# Reading a nanobody interface on a bacterial DUF5615 protein

A tyrosine closes the chain of the target, a bacterial DUF5615 domain-containing protein. Just before it runs a short strand, which the starting nanobody's third binding loop, CDR3, pairs with backbone to backbone.

Target sequence: MKLLFDQNLSRKLVIRLADVLPGSSHVQLHGLTEADDSEIWEFAKAQNFCIVTQDADFAERSRLYGAPPKVIWLRCGNAPTTTVERILRAGVEIIQQFIDSTLLDCLELY

Starting nanobody: EVQLVESGGGLVQPGGSLRLSCAASRFTSSTALMYWVRQAPGKGLEWVSEINRSGGTTKYPDSVKGRFTISRDNAKNTLYLQMNSLRPEDTAVYYCAALFEDREDGRNIARLYRGQGTLVTVSS

Folding the sequences together gives this model.
């Protein structure tokens, strides 16, 4: 399963979550550090990534355009990377069901 | 906003029993798949139990299977975890979680909520 972490999340998440979320990546690893949201959106759609973000902007795009790409919106505020890792790790089974769903566009994690 | 409030944690001796409750508010709990997760001191989160919307299907990891029982009372919007034969390694903060699906502006959204947790200490 493939998650794409946006530029506001640490690239360390790729390595820290490799045991439970293999194949996840970060925008920096694809030359998208300076890319705008539209470019990241189209990249994620074309490469079959699910966007992971703390930012409302991708969630708003999800409401306007729907999946693909799917969006995971971390509703945890300005949380440190260790907290983001814990939220994602605790939600791995739900994330997998969400990714596999043909009906769901966005998953909000509180 | 949706709230989940855990209660029933405390200090218990090895071999003892404890019942955790999770009161759900501002949504009908029967619309949610519900979970218990725990975090031991200095450890990552561990999935402890899951129950479907009706209460008919439950799941447990081997570490607690046979000792812990998840249940729900949808009339009271309450989730329970009965913990028997407690061991020191069960010491953790226990969190209630709820997953429900919603529809906004023609889109299907899943929301996962988690409570603040209740501490269980198993010690002599």

Every structure here is a computed model of target and binder, and every outcome is a prediction rather than a measurement. Residues are numbered sequentially along each chain, not by an antibody scheme. Target residues are always labelled as such; all others are the binder's. Each mutant is made from and compared with the reference, the best design so far, initially the starting nanobody.

## 1. Leu33Ile/Asn108Ile

Leu33 in CDR1 has no lasting target contact. Asn108 in CDR3 hydrogen-bonds to the backbone of target Leu103 and Asp105 and rests against target Leu104. What does isoleucine at both positions do?

Result: The pair is predicted to impair binding. The model finds no reliable placement, so new contacts cannot be read. A branched hydrocarbon may suit this polar backbone poorly, though neither replacement is isolated.

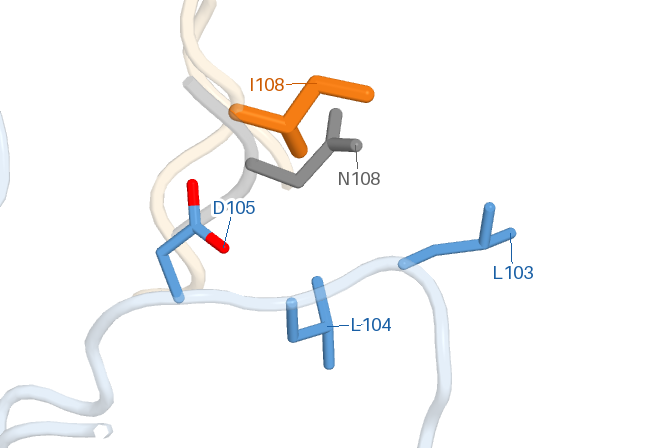
Asn108Ile is shown with the old side chain gray, the new one orange, and target Leu103, Leu104 and Asp105 blue. Dashes in these pictures mark polar contacts in a single prediction; the text follows the consensus of the predictions, so the two can differ.

## 2. Asn108Ser

Serine is polar like asparagine, but shorter. Can it take over beside target Leu103, Leu104 and Asp105?

Result: This mutant is less likely to bind, by the model, and its pose is uncertain. Since only one residue changes, polarity alone seems insufficient at position 108.

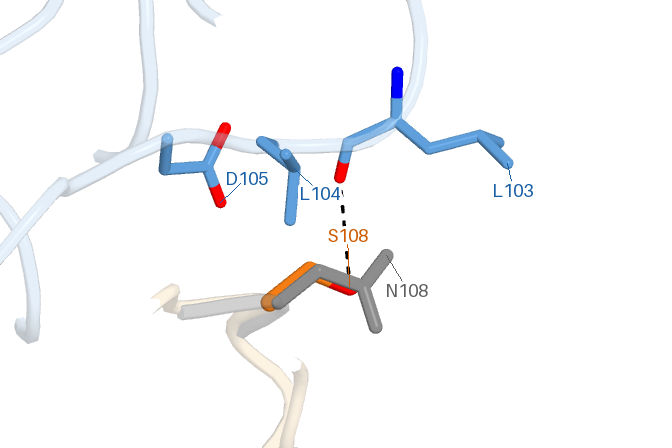
Asn108Ser appears beside target Leu103, Leu104 and Asp105.

## 3. Leu33Val/Asn108His

Valine shortens Leu33, which has no regular partner, while histidine puts a polar ring where Asn108 meets target Leu103 through Asp105. How does this combination fare?

Result: The calculation disfavors it and yields no dependable complex. The ring may fit less well than asparagine's compact amide, but Leu33Val could also contribute.

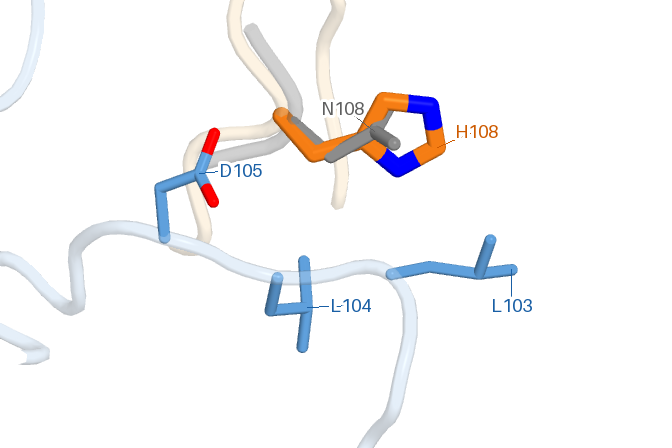
Asn108His is drawn with target Leu103, Leu104 and Asp105.

## 4. Leu112Ile

Leu112 in CDR3 lies against target Leu109 and pairs its backbone with target Glu108 and Tyr110. Does moving its side-chain branch matter?

Result: The replacement is predicted to weaken binding. No trustworthy pose emerges. Isoleucine is just as hydrophobic, so branching next to the backbone is the plausible difficulty.

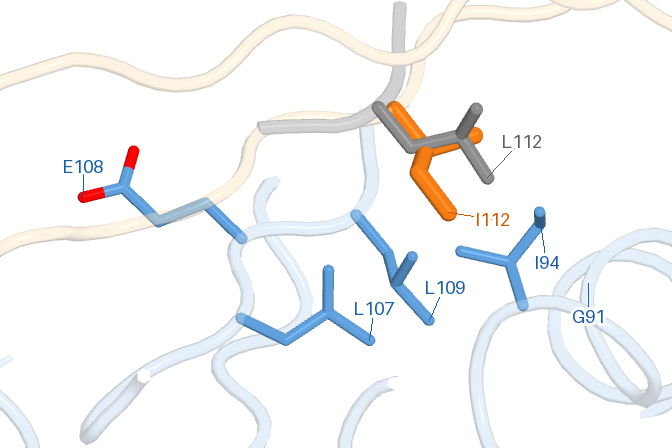
Leu112Ile is shown among target Gly91, Ile94, Leu107, Glu108 and Leu109.

## 5. Glu101Gln/Glu104Val

In CDR3, Glu101 leans on target Leu104, and Glu104 grazes target Arg63. What follows from removing both negative charges?

Result: The change is predicted to be harmless, without a gain, so the reference stays. Gln101 and Val104 keep the same contacts, which apparently do not depend on charge.

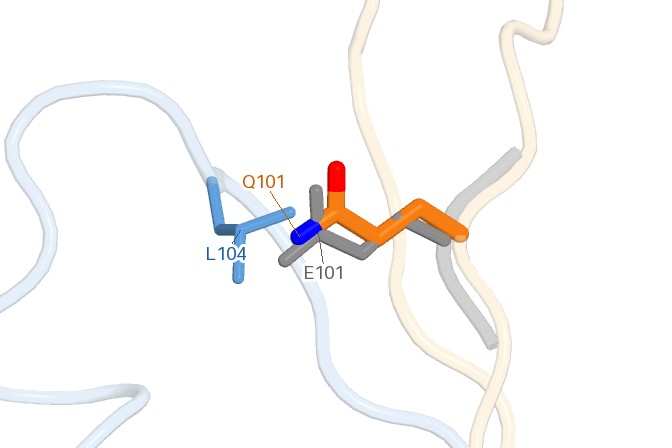
Glu101Gln appears next to target Leu104.

## 6. Leu33Phe/Glu104Asp

Leu33, without a stable contact, becomes aromatic, and Glu104, at the fringe of target Arg63, becomes a shorter acid. Does the balance shift?

Result: Predicted binding is about the same, and neither replacement is kept. Phe33 and Asp104 hold no consistent contact, which may explain the tolerance. Asn108 gains a backbone hydrogen bond with target Cys106, to no evident benefit.

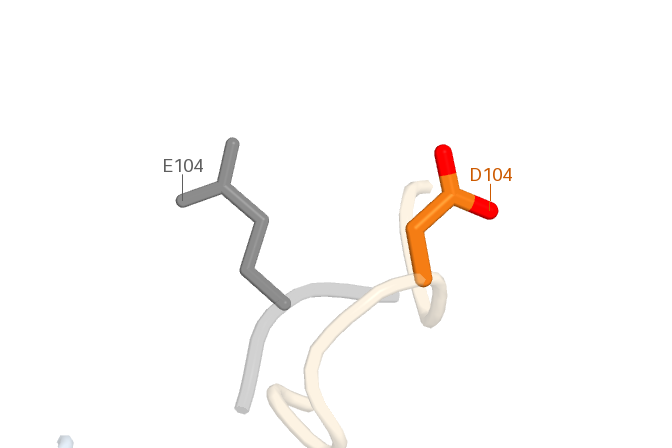
Glu104Asp is shown with the old binder laid onto the new pose and no target residue near enough to draw.

## 7. Leu112Tyr

Leu112 touches target Leu109 from within the paired strand. What happens with a larger, aromatic side chain?

Result: Tyrosine is predicted to improve binding, and this mutant becomes the reference. Tyr112 preserves the backbone pairing and the contact with target Leu109, and also reaches target Ile94 on a neighboring helix. The ring probably covers this hydrophobic surface more fully than leucine does.

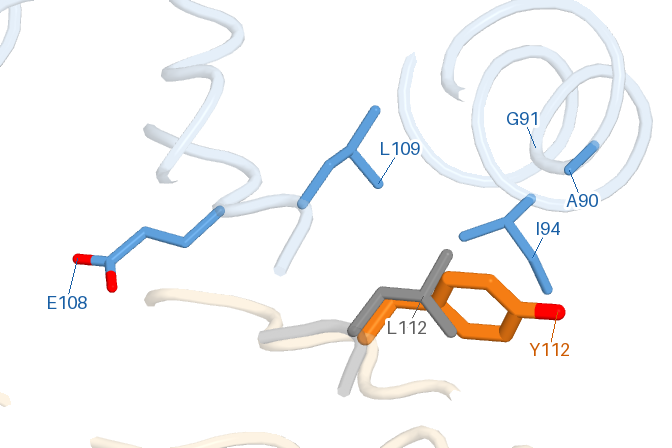
Leu112Tyr is drawn among target Ala90, Gly91, Ile94, Glu108 and Leu109.

## 8. Ala110Ile

Ala110 in CDR3 sits against target Leu104, its backbone bonded to target Cys106 and Glu108. What does extra hydrophobic bulk do here?

Result: The calculation strongly disfavors it and cannot place the binder with confidence. A likely reason is that the paired backbones leave room for little more than a methyl group.

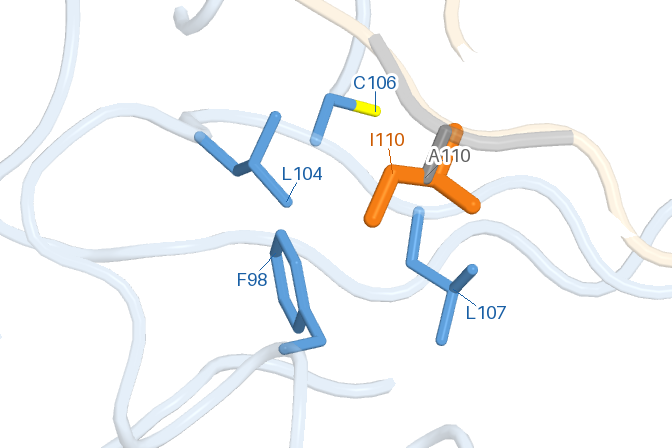
Ala110Ile appears with target Phe98, Leu104, Cys106 and Leu107.

## 9. Tyr113Val

Tyr113 in CDR3 rests on the target's terminal Tyr110. Can valine, a common strand residue, serve instead?

Result: Valine is predicted to be very harmful, and the pose is unresolved. Its small side chain presumably cannot supply the broad surface that one aromatic ring offers another.

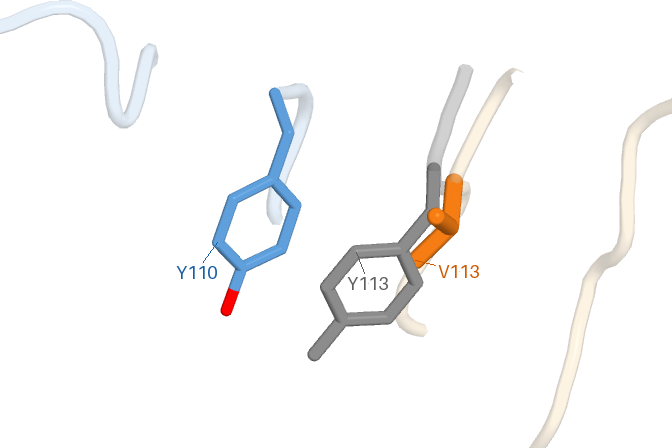
Tyr113Val is shown beside target Tyr110.

## 10. Tyr112Arg/Tyr113Trp

Tyr112 covers target Ile94 and Leu109, and Tyr113 meets target Tyr110. What if the first becomes charged and the second gains a larger ring?

Result: By the model, this mutant is far less likely to bind, and it has no convincing placement. Putting a charge on hydrophobic surface is a plausible cost, but tryptophan's share cannot be separated.

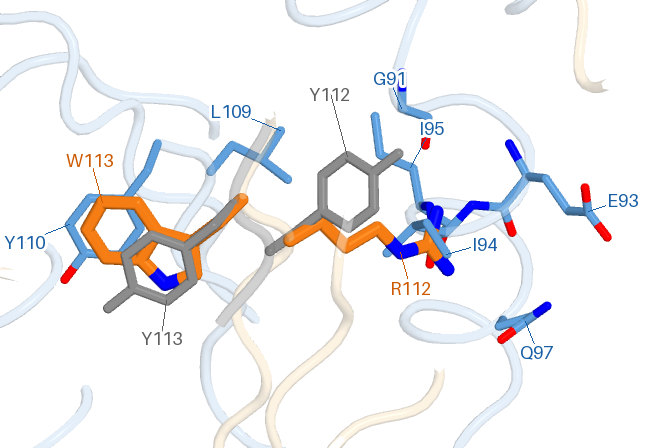
Tyr112Arg/Tyr113Trp is laid onto the earlier design's pose, near target Ile94, Leu109 and Tyr110.

## 11. Glu50Ala/Tyr113Arg

Glu50 in CDR2 lies near the similarly charged target Glu93, while Tyr113 contacts target Tyr110. What comes of removing that acid and exchanging the ring for arginine?

Result: Together they are predicted to weaken binding greatly. No reliable contacts are available. Losing the ring may outweigh any relief of repulsion, although the pair cannot establish this.

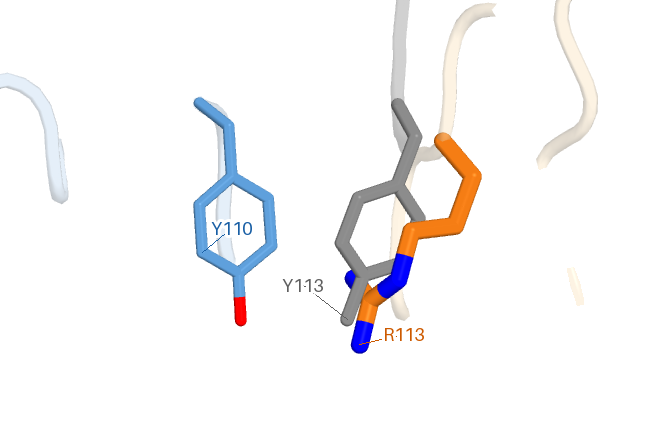
Tyr113Arg is drawn with target Tyr110.

## 12. Glu104Val/Ile109Asn

Glu104 has no persistent contact in the current reference. Ile109, also in CDR3, lies across target Cys106 and Glu108. What if the first turns hydrophobic and the second polar?

Result: The pair is favored by the calculation, and both replacements enter the reference. Val104 settles against target Arg63, Asn109 hydrogen-bonds to target Glu108, and Glu50 is no longer close to target Glu93. An amide plausibly suits an acidic neighbor better than a hydrocarbon does, but neither replacement is tested alone.

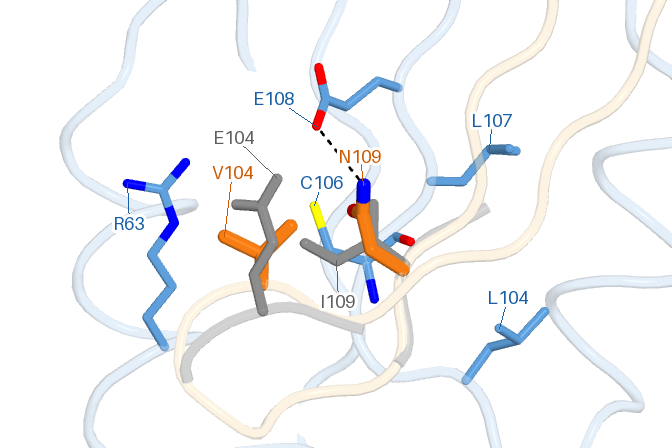
Glu104Val/Ile109Asn appears with target Arg63, Cys106 and Glu108.

## 13. Tyr113Arg

Arginine's flat, charged tip can stack on aromatic rings. As a lone replacement, can it stand in for Tyr113 against target Tyr110?

Result: It is predicted to impair binding severely. Arg113 still touches target Tyr110, and Glu101 gains contact with target Leu104, but Arg111 loses its salt bridge to target Glu108. Tyrosine may both pack better and help hold the neighboring residues in position.

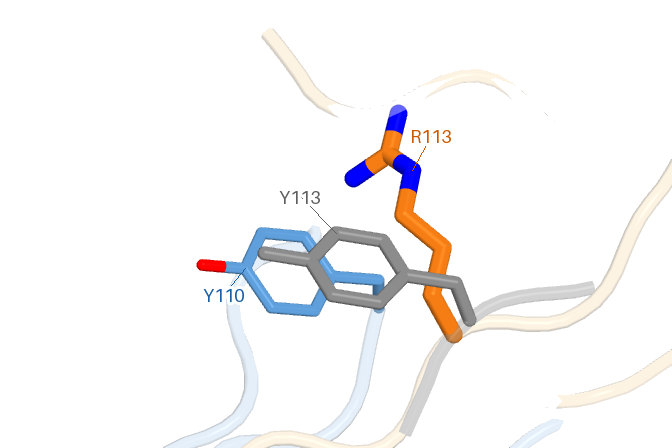
Tyr113Arg is shown next to target Tyr110.

## 14. Phe100Asn/Asp105Gly

Phe100 in CDR3 has no regular target partner. Asp105, salt-bridged to target Arg63 in the starting design, now only brushes it. What is the effect of shrinking both?

Result: The combination is predicted to strengthen binding and is carried forward. Asn100 makes no lasting contact, Gly105 only skims target Arg63, and Arg111 gains a hydrogen bond to target Tyr110. The local contacts explain little; glycine may let the loop bend more comfortably.

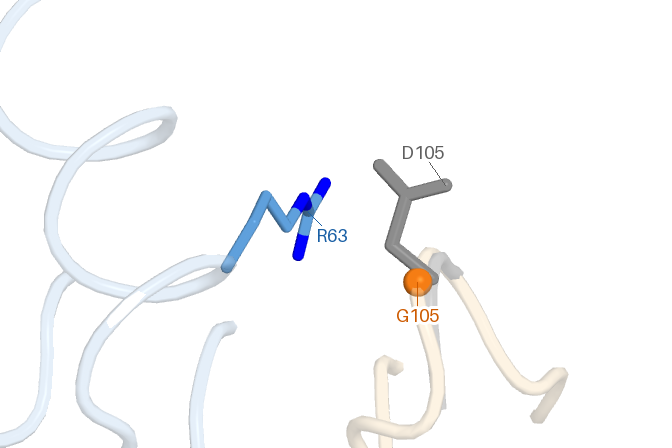
Asp105Gly is drawn near target Arg63.

## 15. Ala110Tyr

Ala110 faces target Leu104 while pairing with target Cys106 and Glu108. How does a flat ring fare in its place?

Result: The model makes this mutant much less likely to bind and settles on no clear pose. As with isoleucine, crowding is the likely cause.

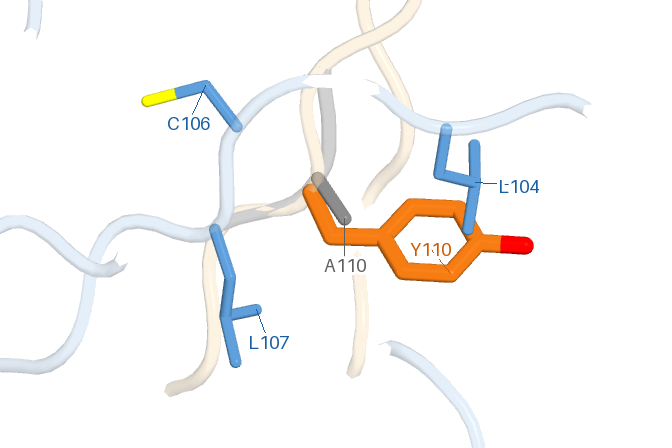
Ala110Tyr appears among target Leu104, Cys106 and Leu107.

## 16. Asn109Val/Tyr112Arg

Asn109 now hydrogen-bonds to target Arg63 and Glu108, and Tyr112 lies on target Ile94 and Leu109. What do valine and arginine do at these positions?

Result: They are strongly disfavored by the calculation. The binder adopts a different pose, with Val109 on target Ile94 and Leu109. Arg112 hydrogen-bonds to target Ser62, contacts target Arg63 and Cys106, and pairs its backbone with target Asp105 and Cys106. The swap suggests that the original alignment depends on the order of polar and hydrophobic side chains.

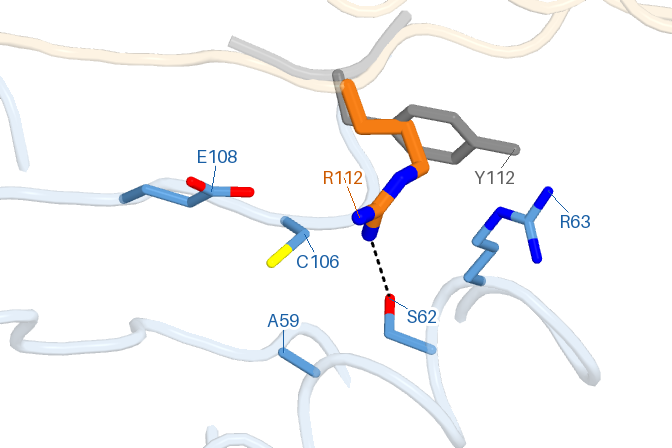
Tyr112Arg is shown near target Ser62, Arg63 and Cys106, with the old binder laid onto the new pose.

## 17. Gly105Asp

Gly105 makes only glancing contact with target Arg63. What happens when aspartate returns while Asn100 stays?

Result: The reversal is predicted to be very harmful. Asp105 rests against target Arg63, but Arg107 loses contact with target Tyr65, and Asn109 loses its hydrogen bond to target Arg63. Arg111 leaves the like-charged target Arg75, evidently without compensating. Glycine itself therefore matters in this reference, probably by permitting a loop shape that serves its neighbors.

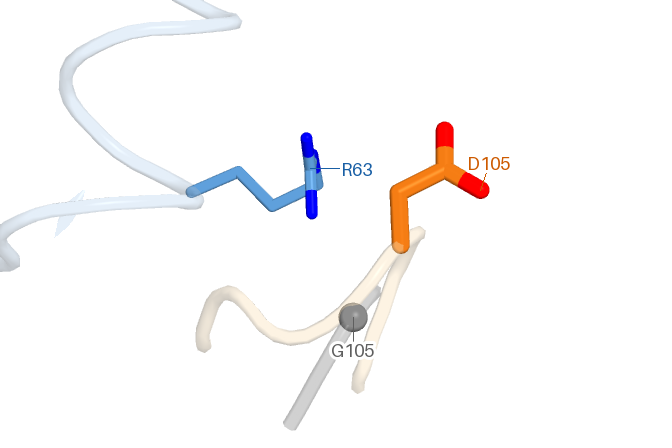
Gly105Asp appears beside target Arg63.

## 18. Asn108Ser

Asn108 now touches target Leu103 and Leu104 and hydrogen-bonds with target Leu103 and Asp105. How does serine fare in this remodelled loop?

Result: It is again predicted to weaken binding. Ser108 keeps those hydrogen bonds but loses the packing against target Leu103, and Asn109 no longer bonds to target Arg63. Asparagine's size and shape thus seem to matter beyond its hydrogen bonding.

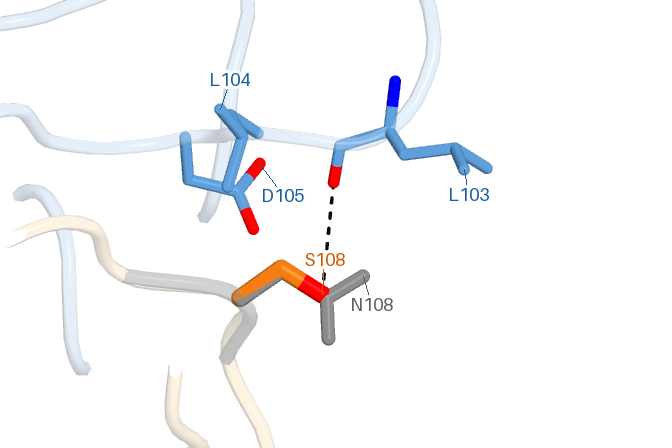
Asn108Ser is drawn alongside target Leu103, Leu104 and Asp105.

## 19. Asn109Asp

Asn109 links target Arg63 and Glu108. What does an acid of nearly the same shape do between these opposite charges?

Result: Aspartate is predicted to impair binding sharply. Asp109 loses those hydrogen bonds and puts negative charge beside target Glu108. Val104 parts from target Arg63, and Arg107 loses its bonds to the backbone of target Arg63 and Leu64, although Asn108 gains contacts with target Asp105 and Cys106. Repulsion probably displaces the loop.

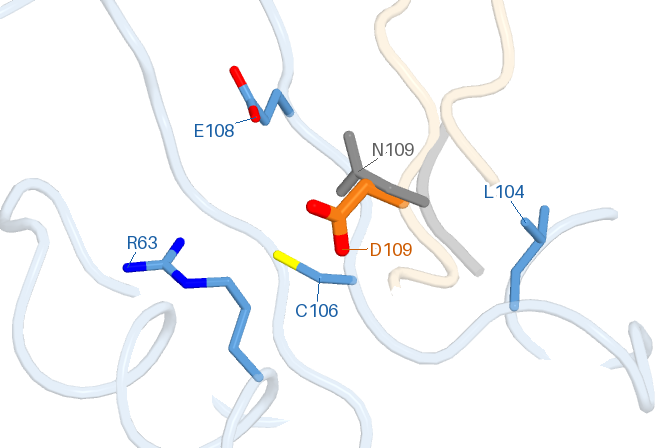
Asn109Asp is shown with target Arg63, Leu104, Cys106 and Glu108.

## What this target wants from a binder

The best design is mutant 14, which carries Phe100Asn/Glu104Val/Asp105Gly/Ile109Asn/Leu112Tyr. By the model it is far more likely to bind than the starting nanobody, and its interface is predicted with confidence.

Final sequence: EVQLVESGGGLVQPGGSLRLSCAASRFTSSTALMYWVRQAPGKGLEWVSEINRSGGTTKYPDSVKGRFTISRDNAKNTLYLQMNSLRPEDTAVYYCAALNEDRVGGRNNARYYRGQGTLVTVSS

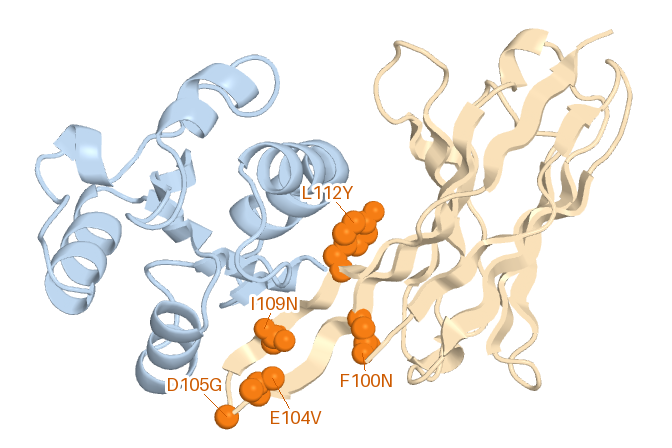
The whole final complex is shown with the target pale blue, the binder pale orange, and side chains that differ from the start as orange spheres.

The predictions favor a CDR3 that pairs with the target's last strand and its flanking residues through the backbones of positions 108, 110 and 112. Along this stretch, they favor asparagine at 108, a neutral amide at 109 between target Arg63 and Glu108, and a small alanine at 110. Tyrosine is preferred both at 112, spanning target Ile94 and Leu109, and at 113, against target Tyr110.

Around that core, glycine is favored over aspartate at 105. Arg107 bonds to the backbone of a target helix, Arg111 forms a salt bridge with target Glu108, Leu99 meets target Ile94, and framework Leu45 and Arg114 touch target Ala90, though none of these is varied. Positions 33, 101 and 104 appear more tolerant, judging only from paired replacements.

The predictions argue against bulk at 110, an acid at 109, serine at 108, isoleucine at 112, and valine or arginine at 113. Arginine at 112 and isoleucine or histidine at 108 also look unfavorable, though each is seen only in combination.